# Side-chain changes in a minibinder against a Tox-PL-2 domain-containing protein

The target is a Tox-PL-2 domain-containing protein from Cyanophyceae.

Target sequence: MDQIDQQELRQQITSIASRFGDFECEPCADAIEKFLRQQGISGKRIKLYTGSALGLYGNIFHDGLERNISTNGRHQGVIVELDGQEIVFDNIHHEGVERTKWLLNFHCSALDMGGSFHRTEITF

Starting minibinder: MSPGEREALRKDLVKRAKEVQGKVLAAQAALLKGLISDATDKEDSKRNHSAARAIMKEAKDNGLTKEEV

Structure prediction before any mutation:
Amino acid sequence: MDQIDQQELRQQITSIASRFGDFECEPCADAIEKFLRQQGISGKRIKLYTGSALGLYGNIFHDGLERNISTNGRHQGVIVELDGQEIVFDNIHHEGVERTKWLLNFHCSALDMGGSFHRTEITF
Amino acid sequence: MSPGEREALRKDLVKRAKEVQGKVLAAQAALLKGLISDATDKEDSKRNHSAARAIMKEAKDNGLTKEEV
């Protein structure tokens, strides 16, 4: 896919993601995946889990936006390769963020205790 | 283990359990207060989320484990 096609693809995914807001990570990811499958474009579903949906670990905080973005310890997005980089789109980052920077935005109490997010990536 | 050593161990275990409970409750209260203010009071939200992190970092520095919390 050439650079112009990738710019158009990014705009199309951004338009889809923009329909979703806070606490709508799954429907957002579903819509993006559906679109990509319809276009014959491969991608990955990336899912984060704190280790518990309850108590201290139910909250995921976004450091850049300075607000909570999850109350069940889970968050997800869609990775698309654009210009040799893995870009993650979700209900928070409608225009996409490089995968490493995307991961760095999120905080939960497990991190304070020396742990990390459980992460799964599923190719579609 | 002597009776005196057993009693000292029991007291240490009770003290640790109380420390864990206190930290967990304080952090949970701060997280809930932050969540409640996320939409309406950004400064209160930031204060409470920061307080929860500080409590959890102190717990880790005092040797509490992720599993105890």
């Amino acid at each position: 896919m050439d650079q112009i096609d990738q710019q158009e693809l990014r705009q199309q995914i951004t338009s889809i993601a923009s329909r979703f807001g806070d606490f709508e990570c799954e429907p957002c990811a579903d819509a993006i995946e559906k679109f990509l499958r319809q276009q014959g474009i491969s991608g990955k579903r990336i899912k984060l889990y704190t280790g518990s949906a309850l108590g201290l670990y139910g909250n995921i905080f976004h450091d850049g936006l300075e607000r909570n973005i999850s109350t069940n310890g889970r968050h997800q997005g869609v990775i698309v390769e654009l210009d040799g980089q893995e870009i993650v789109f979700d209900n928070i980052h409608h225009e996409g963020v490089e995968r490493t920077k995307w991961l760095l935005n999120f905080h939960c109490s497990a991190l304070d205790m020396g742990g990390s997010f459980h992460r799964t990536e599923i190719t579609f | 283990m002597s009776p005196g050593e057993r009693e000292a161990l029991r007291k240490d275990l009770v003290k640790r359990a109380k420390e864990v409970q206190g930290k967990v409750l304080a952090a949970q209260a701060a997280l809930l207060k932050g969540l409640i203010s996320d939409a309406t009071d950004k400064e209160d939200s930031k204060r409470n989320h920061s307080a929860a992190r500080a409590i959890m970092k102190e717990a880790k520095d005092n040797g509490l484990t992720k599993e105890e919390v």

All structures here are computed rather than measured, as is each verdict on whether a change strengthens binding, weakens it or leaves it alone.

1. R53Y+A59T underperforms the starting design, the first parent, in silico. In the parent, R53 on binder helix 2 forms a salt bridge with target D63 and lies against target H107, while binder A59 has no stable partner. The variant cannot be placed reliably on the target. Losing the positive charge may matter, but so may the threonine, and both changes are dropped.

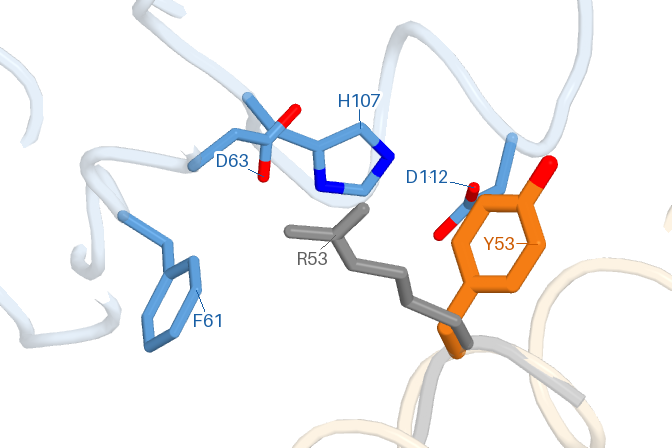
R53Y overlaid on the parent's pose near target D63 and H107, with the old side chain gray, the new one orange and target residues blue. Dashes in these pictures mark polar contacts in a single prediction; the text counts only contacts that most of the models share.

2. K60T is predicted to impair binding. The parent's lysine, on helix 2, rests against target M113 and G114. A short, branched threonine may not reach that far and is less suited to a helix, though the variant's pose is too uncertain to confirm either explanation. The lysine stays.

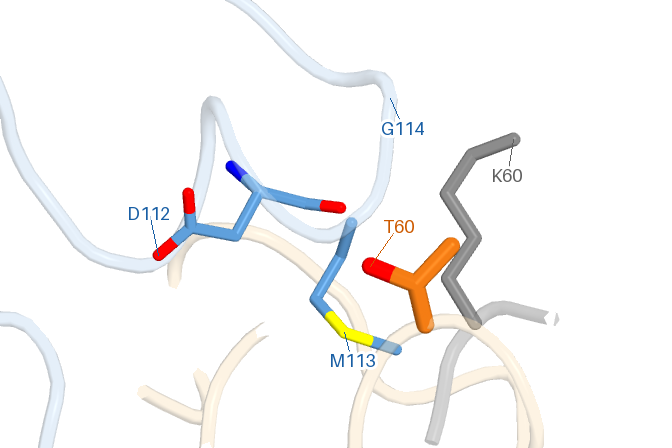
K60T overlaid on the parent's pose, beside target D112, M113 and G114.

3. V24F+Q28L outperforms the parent in silico. Both original helix 1 residues touch target L56, yet neither replacement makes a lasting contact. Instead the binder shifts: its A29 and L32 meet target L56, and its K33 meets target G55. Binder L31 leaves L56, and binder L35 leaves target N68 and T71. The gain may come from this repositioning, and the pair is carried forward.

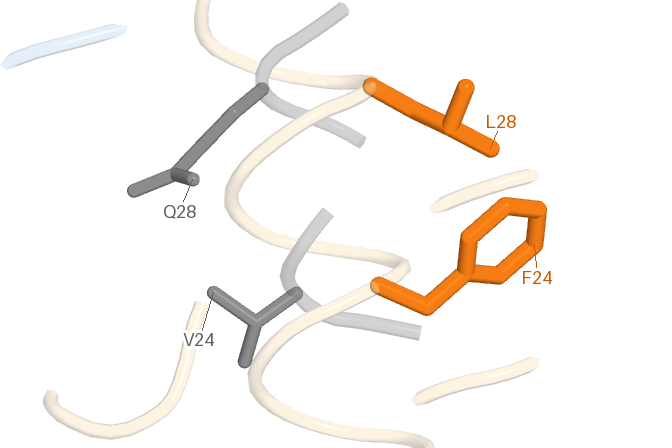
V24F+Q28L with the old binder overlaid on the new pose and no target residue near enough to draw.

4. With L32K+K33L, predicted binding is weaker. The swap on helix 1 puts a charge where leucine touched target L56, and a leucine where lysine touched target G55. No dependable pose emerges, so the contacts cannot show which change is responsible. The parent is kept.

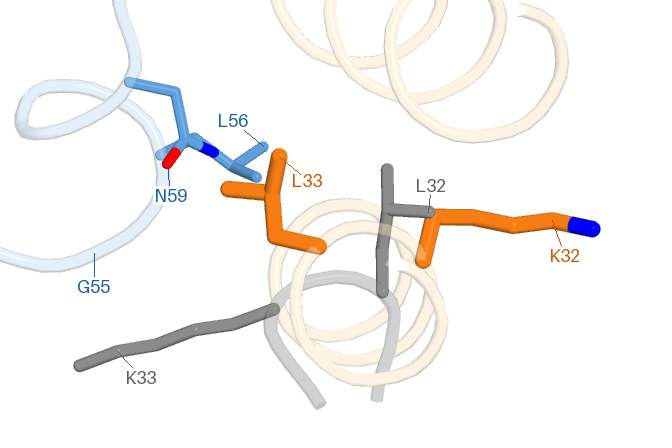
L32K+K33L overlaid on the parent's pose, near target G55, L56 and N59.

5. L32E is predicted to improve binding greatly. The glutamate gives up leucine's contact with target L56 and finds no steady partner. Residues earlier in binder helix 1 take over from A29 and K33: A17 and V20 now meet target L56, and Q21 hydrogen-bonds to the backbone of target G55. Binder I36 also leaves target N59. Glutamate may favor this arrangement by discouraging the old one, although lysine brought no such gain in the swap of step 4. This variant becomes the parent.

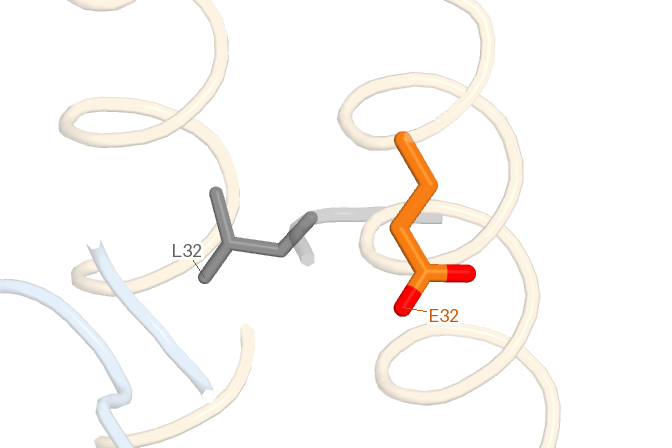
L32E with the old binder overlaid on the new pose and no target residue within drawing range.

6. A52I+K60H+L64A underperforms badly in silico and is discarded. The changed positions keep their partners: on helix 2, residue 52 still touches target L56 and residue 60 target M113, while binder loop residue 64 still grazes M113. However, binder V20 and F24, both against L56 in the parent, lose that contact. The larger isoleucine may crowd them out, though its effect is not isolated.

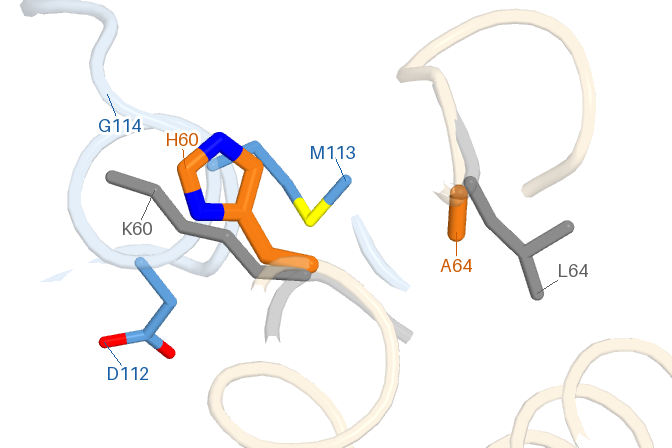
K60H and L64A beside target D112, M113 and G114.

7. Predicted binding is weaker for F24S+A52F. In the parent, F24 on helix 1 spreads across target L56, N59 and N68, whereas the small serine only brushes N68. Binder F52 still touches target L56, but binder V20 and Q21 no longer do. An aromatic ring on helix 2 apparently cannot stand in for the one removed from helix 1, and neither change is kept.

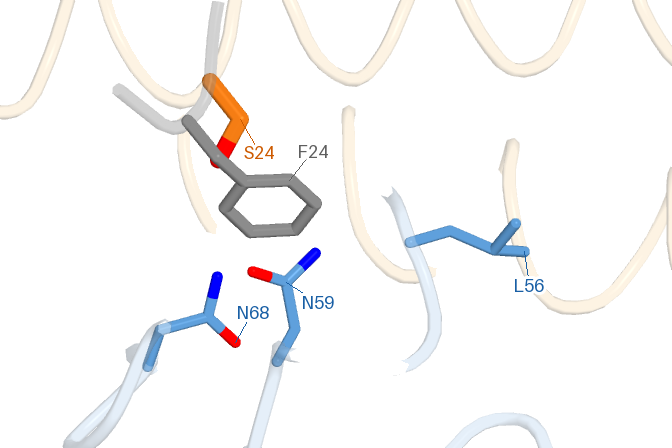
F24S with target L56, N59 and N68.

8. Q21M is predicted to impair binding severely. On helix 1, the glutamine lies against target G55 and L56 and hydrogen-bonds to the G55 backbone and to target N59. Methionine loses these bonds and touches target G55, G58, N59 and T71. Binder F24 comes off target L56, and contacts change as far away as binder M56 and K66. Either the lost bonds or the strain of fitting a long nonpolar side chain could be responsible. Q21 stays.

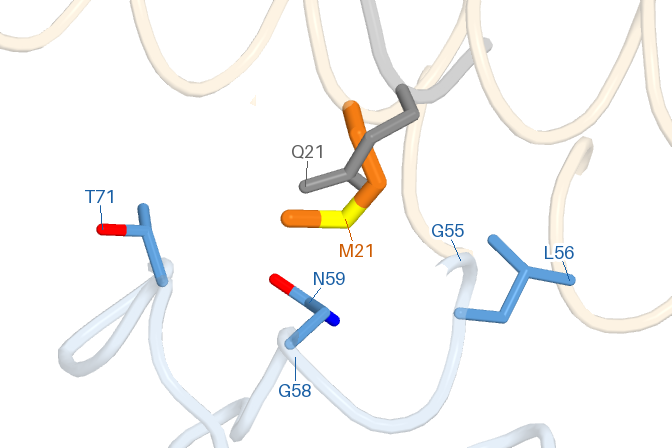
Q21M among target G55, L56, G58, N59 and T71.

9. D41E leaves predicted binding about the same. The aspartate on helix 2 sits near target D22, which is also negative, while the longer glutamate just reaches target R67. That contact seems too slight to help, and the parent is retained.

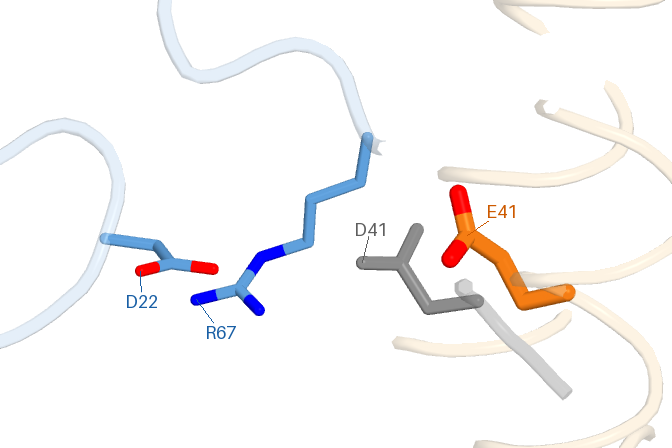
D41E with target D22 and R67.

10. L9I+L28Q+D41Y outperforms the parent in silico. On helix 2, tyrosine removes a negative charge near target D22, lies against target F23, R67 and N68, and hydrogen-bonds to the N68 backbone. On helix 1, the restored Q28 keeps leucine's contact with F23 and adds a hydrogen bond to target T71, while I9 has no steady partner. Binder L31, E32 and S45 gain contacts with target D22, F23 and N68, respectively. This broader interface plausibly explains the gain, though no change can be credited alone. All three enter the new parent.

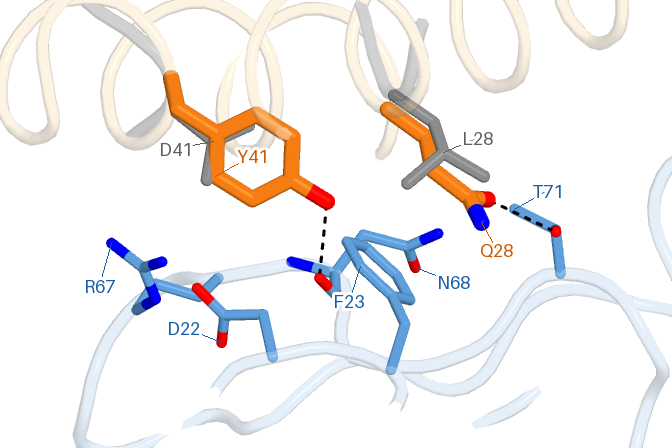
D41Y and L28Q with target D22, F23, R67, N68 and T71.

11. With D38P+Y41K+A52I, all on helix 2, predicted binding is much weaker. Lysine keeps none of the tyrosine's contacts, and proline removes an acid near target D22 without finding a partner. Binder Q28 loses its hydrogen bond to target T71. As in step 6, I52 touches target L56 while binder V20 and F24 lose it. Both the missing ring and crowding at L56 may contribute, and the set is rejected.

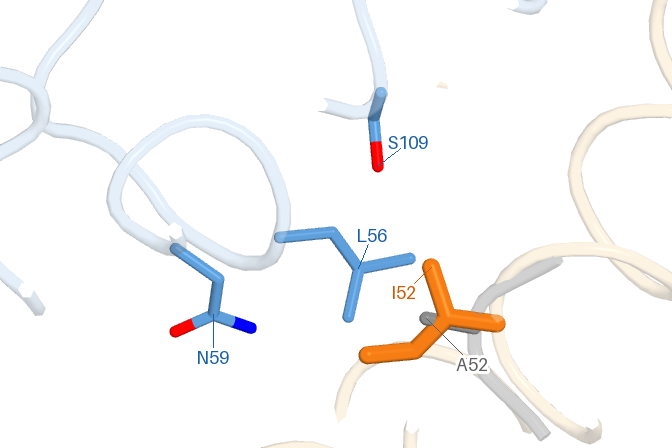
A52I near target L56, N59 and S109.

12. S45L underperforms by a wide margin in silico. The helix 2 serine fits against target R67 and N68 and hydrogen-bonds to the N68 backbone, whereas leucine touches only R67. Binder Q28 also loses its bond to target T71, and binder L31 and E32 leave target D22 and F23. A small polar side chain seems to allow a close approach that leucine blocks, so serine is kept.

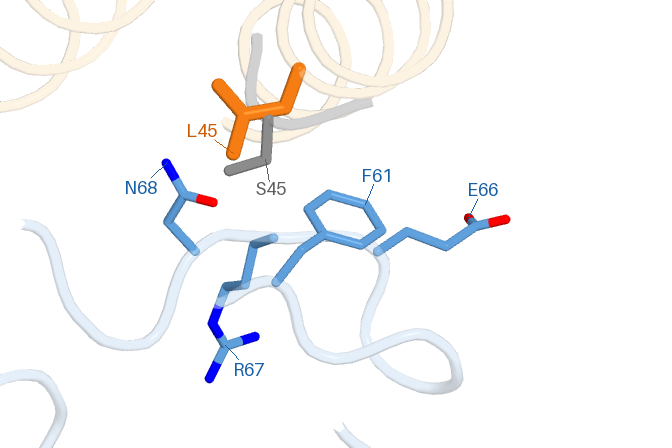
S45L beside target F61, E66, R67 and N68.

13. D38E performs much like the parent in silico. Lengthening this helix 2 acid trades its closeness to target D22 for a glancing contact with target R67. Binder K42 also meets R67, while binder L31 leaves D22. These small shifts may cancel, and the change is not adopted.

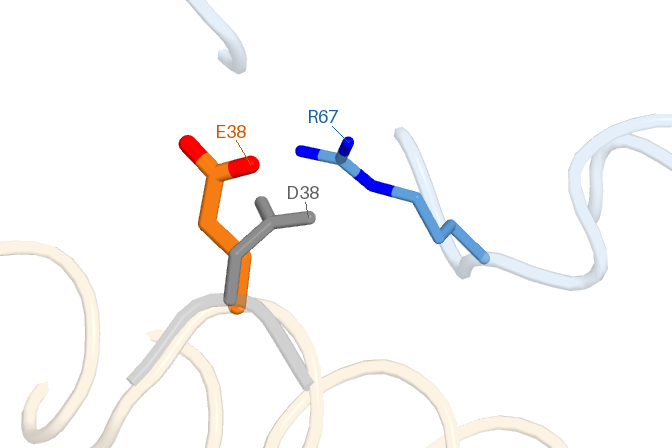
D38E next to target R67.

14. A17L+D38P+K42G is predicted to leave binding essentially unchanged. On helix 1, L17 keeps alanine's contact with target L56 and adds target G55. On helix 2, P38 removes the charge near target D22, and G42 only skims target E66 and R67. The salt bridges from binder K42 and K46 to E66 disappear, so they are either dispensable or offset by the other changes. The parent stands.

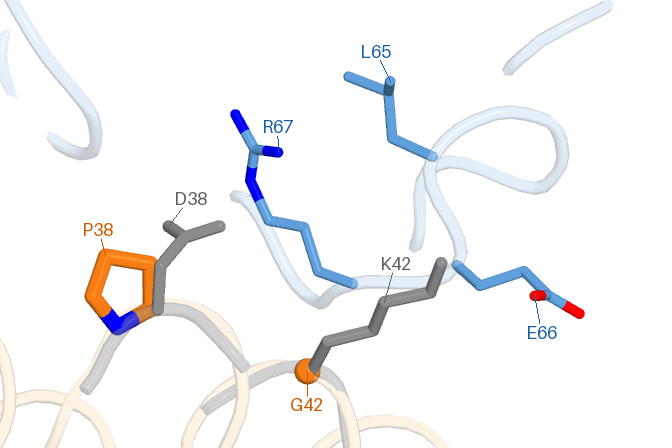
K42G and D38P with target L65, E66 and R67.

15. Predicted binding holds roughly steady with R53Q+K60L, both on helix 2. In this parent, R53 forms a salt bridge with target D112 and a hydrogen bond with target H107; glutamine simply rests against H107. Leucine preserves lysine's contact with target M113. Neither positive charge appears essential in this pose, but the pair is not carried forward.

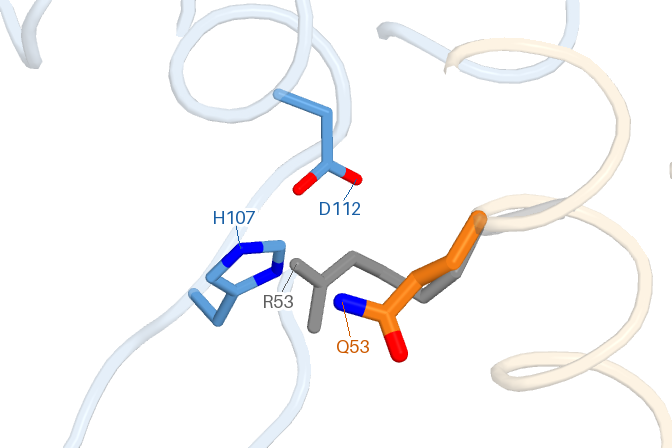
R53Q with target H107 and D112.

16. Q21A+K60R roughly matches the parent in silico and is set aside. On helix 1, alanine still touches target G55 but loses the hydrogen bonds to it and to target N59. On helix 2, arginine keeps target M113 and adds a bond to the backbone of target D112, which may compensate. Alternatively, the harm in step 8 came more from accommodating methionine than from losing glutamine's bonds.

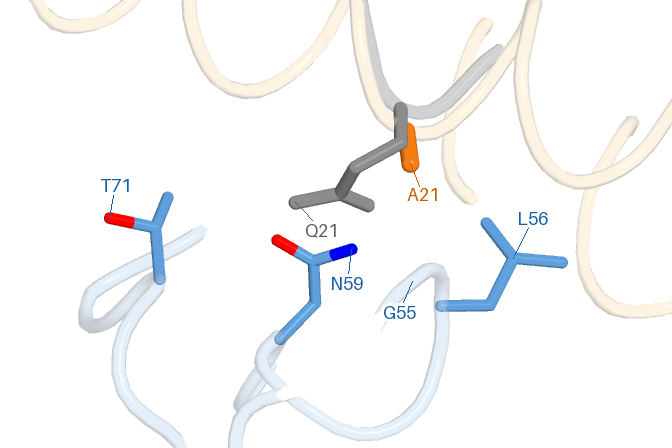
Q21A near target G55, L56, N59 and T71.

17. A52G+K66N+V69I has little effect on predicted binding. Glycine on helix 2 retains only a trace of alanine's contact with target L56. In the binder's terminal loop, N66 hydrogen-bonds to target Y57, as the lysine's backbone did, and I69 meets Y57 more fully than valine. This may offset the contacts lost by binder Q21, L31 and S45. The parent is retained.

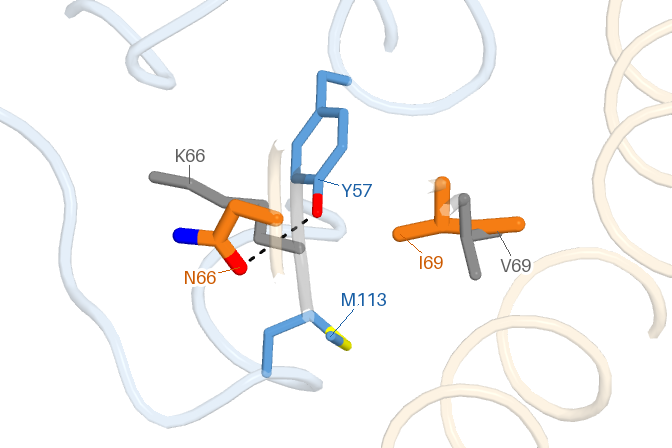
K66N and V69I with target Y57 and M113.

The best design overall comes from step 10, and its predicted binding is far stronger than the starting design's, with a confidently modelled interface. It carries L9I+V24F+L32E+D41Y, position 28 having returned to glutamine.

Final minibinder: MSPGEREAIRKDLVKRAKEVQGKFLAAQAALEKGLISDATYKEDSKRNHSAARAIMKEAKDNGLTKEEV

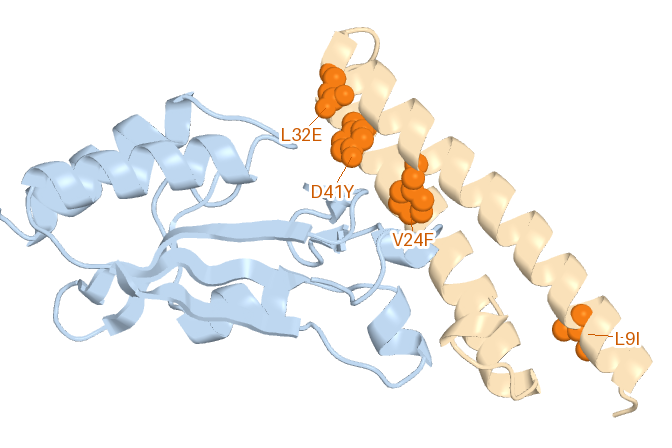
The final complex, with the target pale blue, the binder pale orange and side chains that differ from the start as orange spheres.

The predictions favor a binder that surrounds target L56 with nonpolar side chains from both helices: A17, V20, an aromatic F24, A52, I55 and M56. Binder position 52 is best kept small, since every variant with isoleucine or phenylalanine there underperforms in silico, although always alongside other changes. At binder position 21, glutamine suits the target's G55 and N59, alanine is tolerated together with K60R, and methionine is disfavored.

Around target F23, R67, N68 and T71, the predictions favor close packing combined with hydrogen bonds, supplied by the binder's aromatic Y41, polar Q28 and small S45. Glutamate is strongly preferred to leucine at binder position 32, apparently through its effect on how helix 1 sits. Leucine at 45 is best avoided, as is probably lysine at 41.

Binder positions 38, 42, 53, 60 and 66 look more forgiving in the final pose, where variants that lose salt bridges to target E66 or D112 keep similar predicted binding. On this target, the predictions appear to reward a close fit around L56 and N68 more than charge pairing.